# Designing a minibinder against MshP

The target is the MshP protein of Photobacterium damselae subsp. damselae.

Target sequence: MTKIGWSSQNTTTKEVLAERAWLTAHSANEVLLTQIFPLGQPHNSDETACKALLFKPQDWFNCEAKVSCESRKISHDHQQITEYKLSSTATCGSKNITMIRTQEVWARGVK

Starting binder sequence: QFIKLKPGTVTVKEPGKPPIKMILNGGAAIYKSEKDGNYYAIHTLDKDDIDKDSKLSAMILWLVHDKNFNALSATEIIVFKDGKIEVNTQKKN

A model of the two together, with the target as the first chain:
Amino acid sequence: MTKIGWSSQNTTTKEVLAERAWLTAHSANEVLLTQIFPLGQPHNSDETACKALLFKPQDWFNCEAKVSCESRKISHDHQQITEYKLSSTATCGSKNITMIRTQEVWARGVK
Amino acid sequence: QFIKLKPGTVTVKEPGKPPIKMILNGGAAIYKSEKDGNYYAIHTLDKDDIDKDSKLSAMILWLVHDKNFNALSATEIIVFKDGKIEVNTQKKN
């Protein structure tokens, strides 16, 4: 029972792991973005969430996501703009297969 | 309420600087429940996000975090082109 589909799922397992890694990387970035841009506060980005990397590890379905965040401030037109670059790398595995995906997201807060 | 986490590519242009791209892949919907304070997030990949020669037609990740963004549970839904659907769920203590 536990071996149902092992031999027939090799290609499917790689495809599942690849997309799982992509979603894991994407969701990790989205979780950090939600902390940088809290719901209901459209103009108040929280650069501290990026600098302190207020991201908690995701390890669902034998995946591990690591996230980095960079930010810089720019003054333009009497406004302070904070630019964010998030990069997440997700590694998802099964016994014999490991898939890695990296997703980069850019975001901008205006105060 | 949602803040601008729509799928797709958003380009932000600043005078005198290269364009800054904001890339939001897949469909994402994040909201906070008033009943329990938890965050519920749905992330999706469909045929436009998945390689054309893949045996998958869609994949959905349903995430639950508490009010402090601690992970509570994850549900994965995998849809194959042949009609097979797999559902996997994991929970934290």
């Amino acid at each position: 029972m536990t071996k149902i589909g092992w031999s027939s799922q090799n290609t499917t397992t790689k495809e599942v792991l690849a997309e799982r890694a992509w979603l894991t990387a994407h969701s990790a970035n989205e979780v950090l973005l939600t902390q940088i841009f809290p719901l209901g506060q459209p103009h108040n980005s929280d650069e501290t969430a990026c600098k302190a990397l207020l991201f908690k590890p995701q390890d669902w379905f034998n995946c591990e996501a690591k996230v980095s965040c960079e930010s810089r401030k720019i003054s333009h037109d009497h406004q302070q703009i904070t630019e964010y670059k998030l990069s997440s790398t997700a590694t998802c595995g099964s016994k014999n297969i490991t898939m890695i995906r990296t997703q980069e997201v850019w975001a901008r807060g205006v105060k | 309420q949602f803040i601008k986490l729509k799928p797709g590519t958003v380009t932000v242009k600043e005078p005198g600087k290269p364009p800054i791209k904001m890339i939001l892949n897949g469909g994402a919907a994040i909201y906070k429940s008033e009943k329990d304070g938890n965050y519920y997030a749905i992330h999706t990949l469909d045929k436009d996000d998945i390689d054309k020669d893949s045996k998958l037609s869609a994949m959905i990740l349903w995430l639950v975090h508490d009010k402090n963004f601690n992970a509570l549970s994850a549900t994965e839904i995998i849809v194959f082109k042949d009609g097979k659907i797999e559902v996997n769920t994991q929970k934290k203590n």

All structures and binding effects described here are inferred by computation, not observed in experiments.

## The binder's strands

Problem: What does the change E76->T do in the binder's sixth strand?

Solution: The mutant comes out far behind in the prediction and is dropped. E76 forms a salt bridge with target R20 and rests against target F61, whereas the mutant cannot be placed reliably. Threonine probably lacks the reach and charge this site needs.

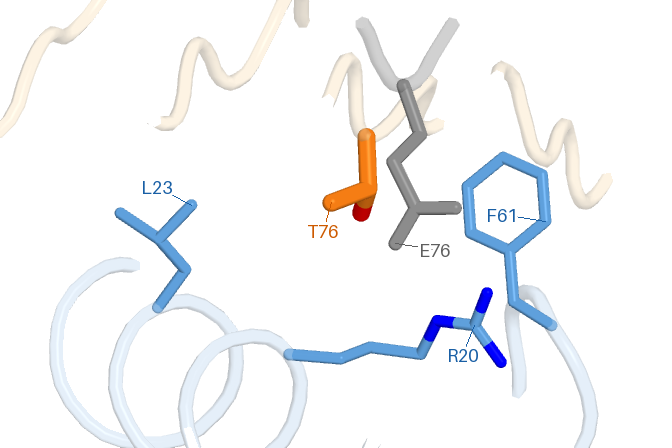
E76->T laid onto the parent's pose near target R20, L23 and F61, with the old side chain gray, the new one orange and target residues blue. Here and below, any dashes link polar atoms that lie close in one sampled model; the text goes by what most predictions agree on, which may be fewer bonds.

Problem: How do I30->V and A41->Y fare in neighboring strands?

Solution: They are predicted to boost binding, and this mutant becomes the parent sequence. I30 only grazes the target, and A41 makes no lasting contact. In a shifted pose, V30 meets target L39, while Y41 lies against target V31 and T34 and hydrogen-bonds to the latter. Tyrosine plausibly fills unused space, though the two changes share the credit.

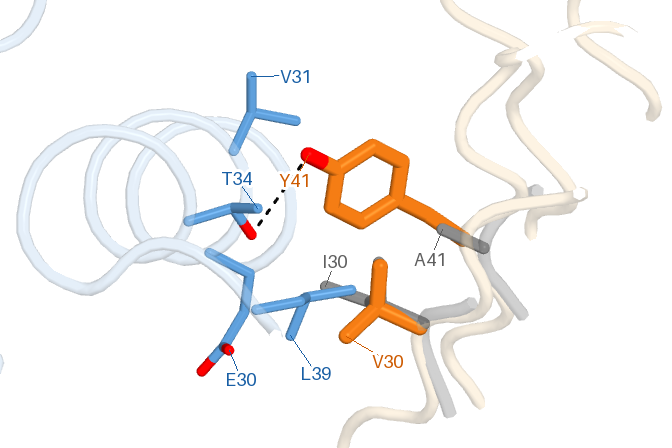
I30->V and A41->Y beside target E30, V31, T34 and L39.

## Around target E19

Problem: What follows from G27->H in the third strand with I50->R in a loop?

Solution: The mutant comes out about level in the prediction, so the parent sequence stays. Position 27 holds no contact either way. R50 forms a salt bridge with target E19, which I50 only brushes, but the binder moves and its Y39 leaves target T34. Gains and losses may cancel.

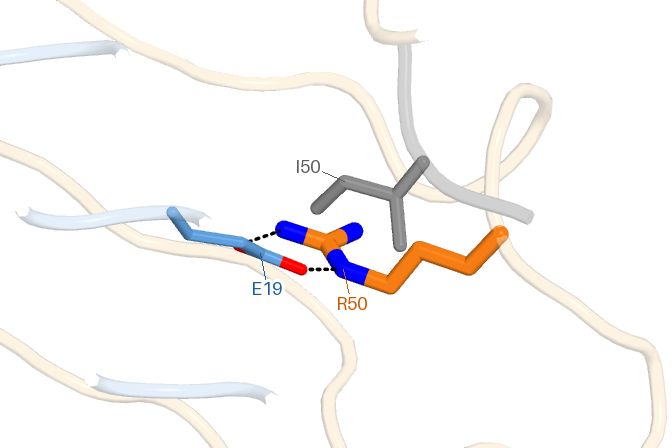
I50->R beside target E19.

Problem: How does the binder respond to G27->Y with L45->V in the fourth strand?

Solution: The pair is expected to reduce affinity sharply and is discarded. L45 spans target E19, W22 and L23, while V45 reaches only E19, and the binder's Y39 loses its hold as the pose shifts. Valine may be too short, although Y27, despite making no stable contact, could also contribute.

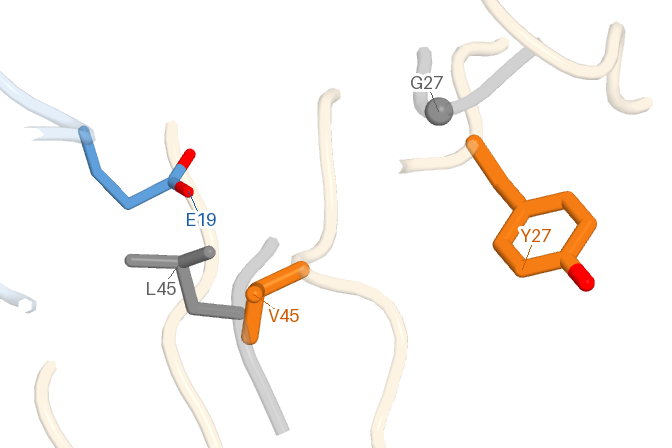
L45->V and G27->Y with target E19, the old binder laid onto the new pose.

Problem: What happens with T44->P in the fourth strand and L56->R in a loop?

Solution: This mutant is inferior by the score and is set aside. Like L56, R56 touches target V16, and it adds salt bridges to target E15 and E19. However, the binder shifts, and its K55 loses a backbone hydrogen bond to target E15. Position 44 hardly meets the target, but proline may distort the strand.

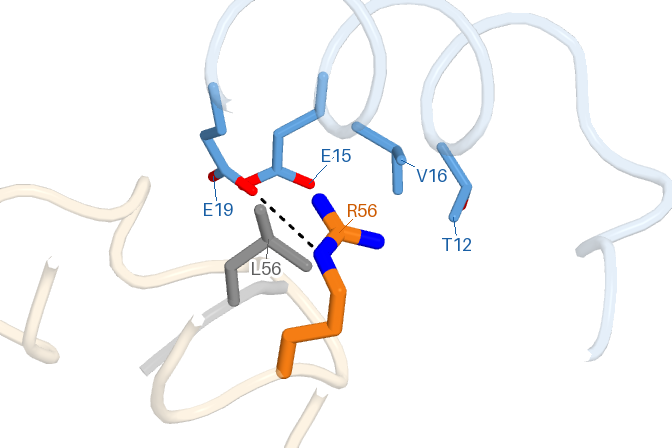
L56->R near target T12, E15, V16 and E19.

## From target R20 to the W60 loop

Problem: What is the effect of L63->F in the fifth strand?

Solution: It is predicted to impair binding, so leucine stays. L63 skims target S27, V31, Q58 and W60, while F63 presses against S27 and V31. The pose moves, suggesting that the ring is too bulky for this space.

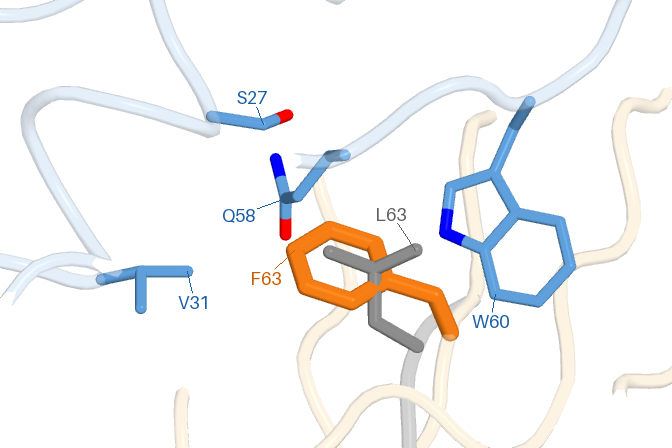
L63->F among target S27, V31, Q58 and W60.

Problem: How does E76->V compare with the parent sequence?

Solution: It is far inferior by the score and is rejected. As with threonine, no dependable pose emerges. Both side chains are short, branched and uncharged, which supports the inference that glutamate's salt bridge to target R20 helps anchor the binder.

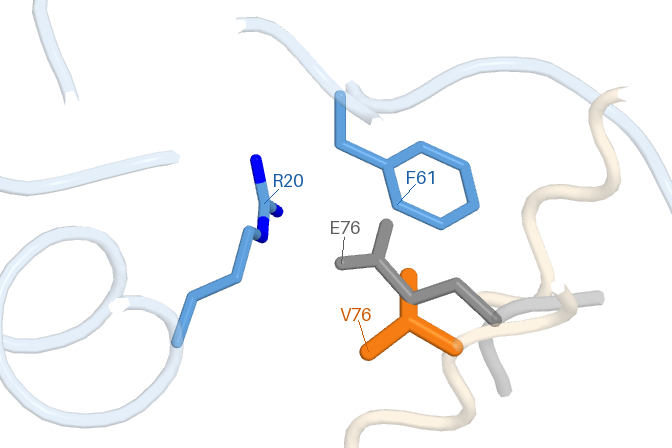
E76->V beside target R20 and F61.

Problem: What comes of Y39->L and M59->K in the fourth and fifth strands?

Solution: Together they are predicted to diminish binding greatly, and neither is kept. In the parent sequence, Y39 covers target T34 and L39, and M59 lies along target E19, R20 and L23. The mutant's placement is uncertain. Losing the ring or putting a positive charge near target R20 could each be responsible.

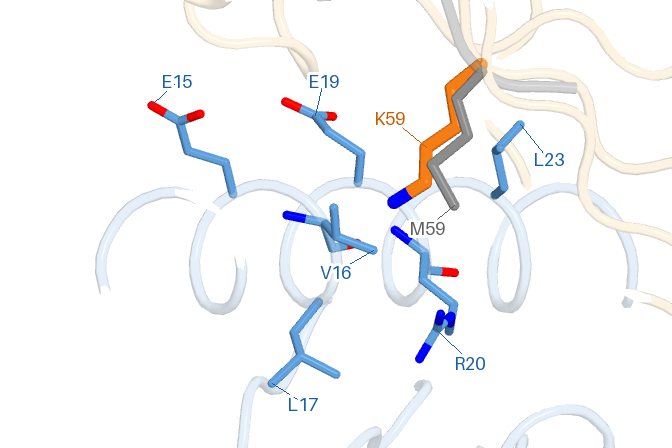
M59->K laid onto the parent's pose near target E15, V16, L17, E19, R20 and L23.

Problem: How does L63->F fare alongside N88->S in the seventh strand?

Solution: The mutant comes out behind in the prediction and is dropped. F63 now leans on target S27 and W60, while the shorter S88 nearly loses the contact N88 makes with target F61. Since L63->F also falls behind alone, serine's share is unclear.

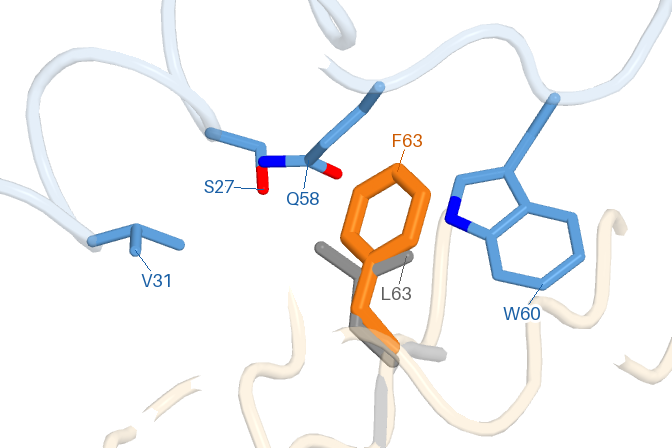
L63->F with target S27, V31, Q58 and W60.

Problem: What does Y41->W do in the fourth strand?

Solution: It is expected to reduce affinity, so tyrosine remains. The binder shifts, and W41 sits against target H26 and E30, giving up tyrosine's contact with target V31 and hydrogen bond to target T34. Tyrosine's size and hydroxyl seem better matched to this site.

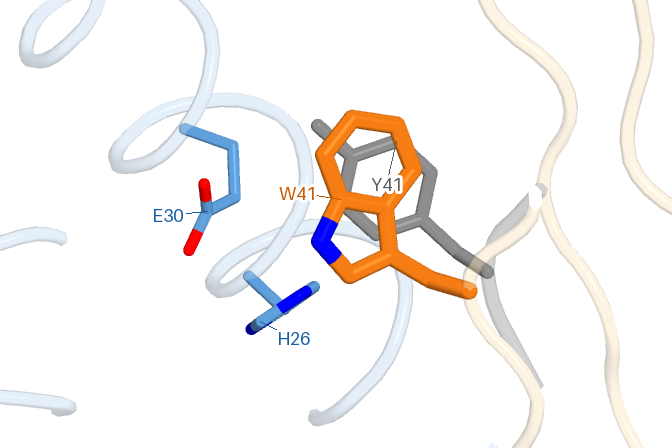
Y41->W near target H26 and E30, the old binder laid onto the new pose.

## The N-terminus and the fifth and sixth strands

Problem: What results from Q1->W at the N-terminus with I60->S in the fifth strand?

Solution: The mutant is far inferior by the score and is discarded. Q1 makes a backbone hydrogen bond with target V110, whereas W1 lies on target P42. S60 loses isoleucine's faint contact with target L23, and the binder's Y39 disengages in the altered pose. Serine might weaken the fold, but the changes cannot be separated.

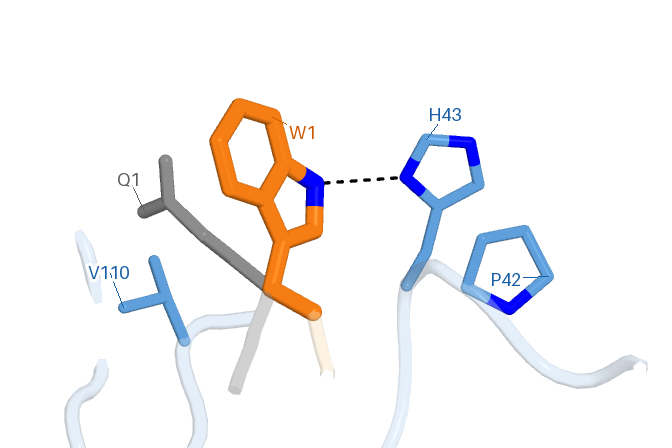
Q1->W with target P42, H43 and V110.

Problem: How do the loop changes F2->V and N70->D turn out?

Solution: They are predicted to impair binding severely and are not retained. In the parent sequence, F2 rests on target F37 and N70 hydrogen-bonds to target K56. The mutant finds no reliable pose. Aspartate could suit a lysine, so the lost aromatic contact is a plausible but unproven cause.

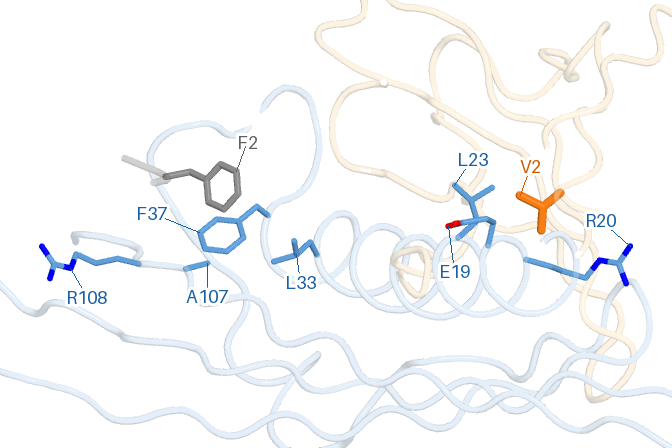
F2->V laid onto the parent's pose, with target E19, R20, L23, L33, F37, A107 and R108.

Problem: What about A74->G with E76->F in the sixth strand?

Solution: The mutant comes out far behind in the prediction, leaving the parent sequence in place. F76 contacts target R20, L23 and F61 but cannot form a salt bridge. G74 lacks the methyl group that A74 sets against target W60 and F61. Both losses may matter in the shifted pose.

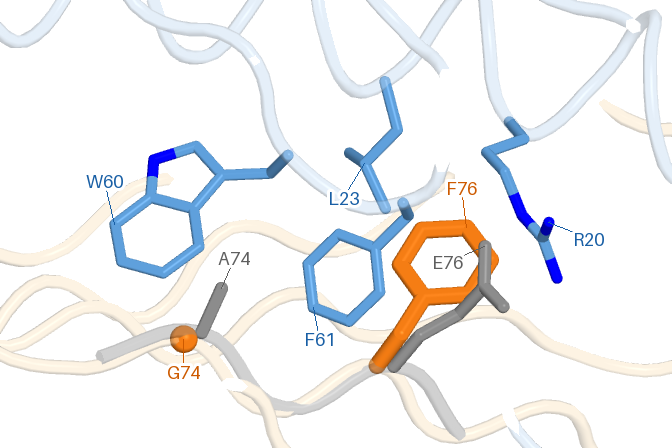
E76->F and A74->G near target R20, L23, W60 and F61.

## The fourth and seventh strands

Problem: What is the effect of L45->R in the fourth strand?

Solution: It is expected to enhance affinity and enters the parent sequence. Like leucine, arginine lies against target W22 and L23, but it also forms a salt bridge with target E19. Its long hydrocarbon stem and charged tip appear to suit a nonpolar patch bordered by an acid.

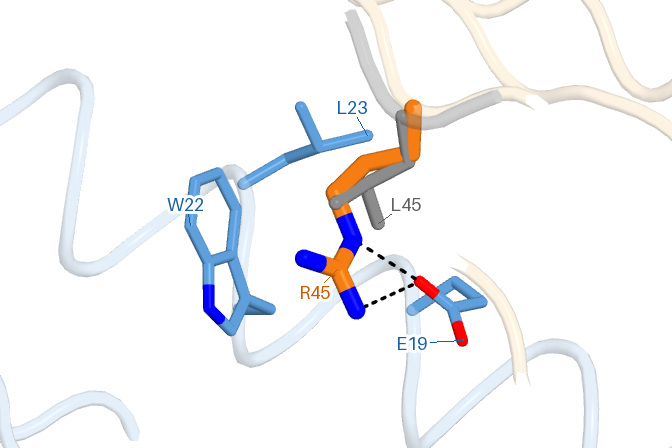
L45->R beside target E19, W22 and L23.

Problem: How does R45->M compare?

Solution: Methionine is predicted to diminish binding, so arginine stays. M45 still touches target E19, W22 and L23, but the salt bridge disappears and the pose shifts. This suggests that charge matters here as well as length.

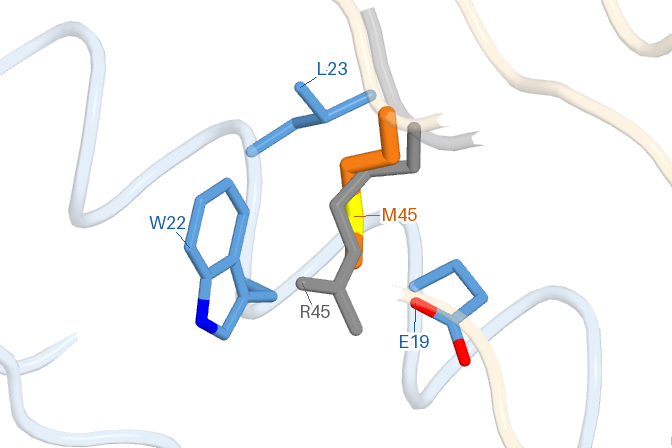
R45->M beside target E19, W22 and L23.

Problem: What does K84->R do in the seventh strand?

Solution: The mutant is essentially tied by the score and is not adopted. K84 has no persistent target contact, and R84 only grazes target W6 in a shifted pose. Exchanging positive side chains this far out probably matters little.

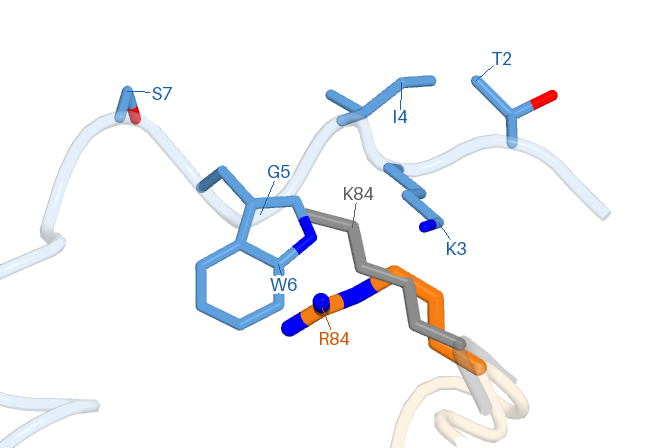
K84->R with target T2, K3, I4, G5, W6 and S7.

Problem: How do I3->Y near the N-terminus and H43->L in the fourth strand fare?

Solution: They are predicted to improve binding, and both are carried forward. Position 3 holds no contact before or after. L43 keeps histidine's contacts with target H26 and S27 but leaves target E30, which the binder's A28 meets as the pose adjusts. Leucine may fit the helix more snugly, though neither change is tested alone.

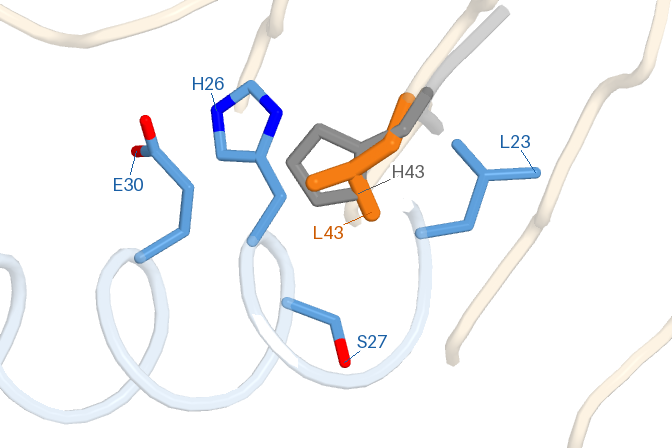
H43->L near target L23, H26, S27 and E30.

## The whole interface

The best design carries I3->Y, I30->V, A41->Y, H43->L and L45->R. It comes out far ahead of the starting binder in the prediction, with a confidently modelled interface.

Final binder sequence: QFYKLKPGTVTVKEPGKPPIKMILNGGAAVYKSEKDGNYYYILTRDKDDIDKDSKLSAMILWLVHDKNFNALSATEIIVFKDGKIEVNTQKKN

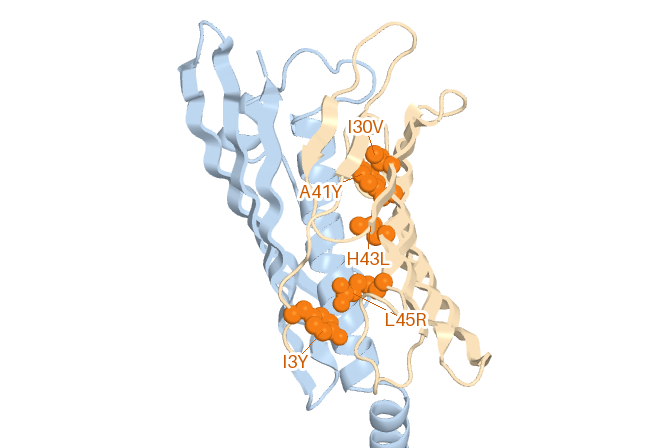
The final complex, with the target pale blue, the binder pale orange and side chains that differ from the start as orange spheres.

The predictions favor a sheet that covers the target's helical face from E15 to Q35, with well-placed charges. Binder position 76 prefers glutamate, paired with target R20, and position 45 prefers arginine, which reaches target E19 across W22 and L23. Position 41 prefers tyrosine, hydrogen-bonded to target T34.

The favored design surrounds these with nonpolar and aromatic side chains: V30 and Y39 at target L39, L43 at target H26 and S27, M59 and L61 at target L23, and L56, I78 and F80 at target V16. The binder's A74 and Q90 meet target W60 and F61, and its K92 pairs with target D59.

The predictions argue against uncharged replacements at binder position 76, phenylalanine at 63 and tryptophan at 41. Valine at 45, proline at 44, lysine at 59 and trimming F2, Y39 or A74 also call for caution, though each appears only alongside another change. Extra salt bridges or bulk seem worthwhile only where the surrounding fit is preserved.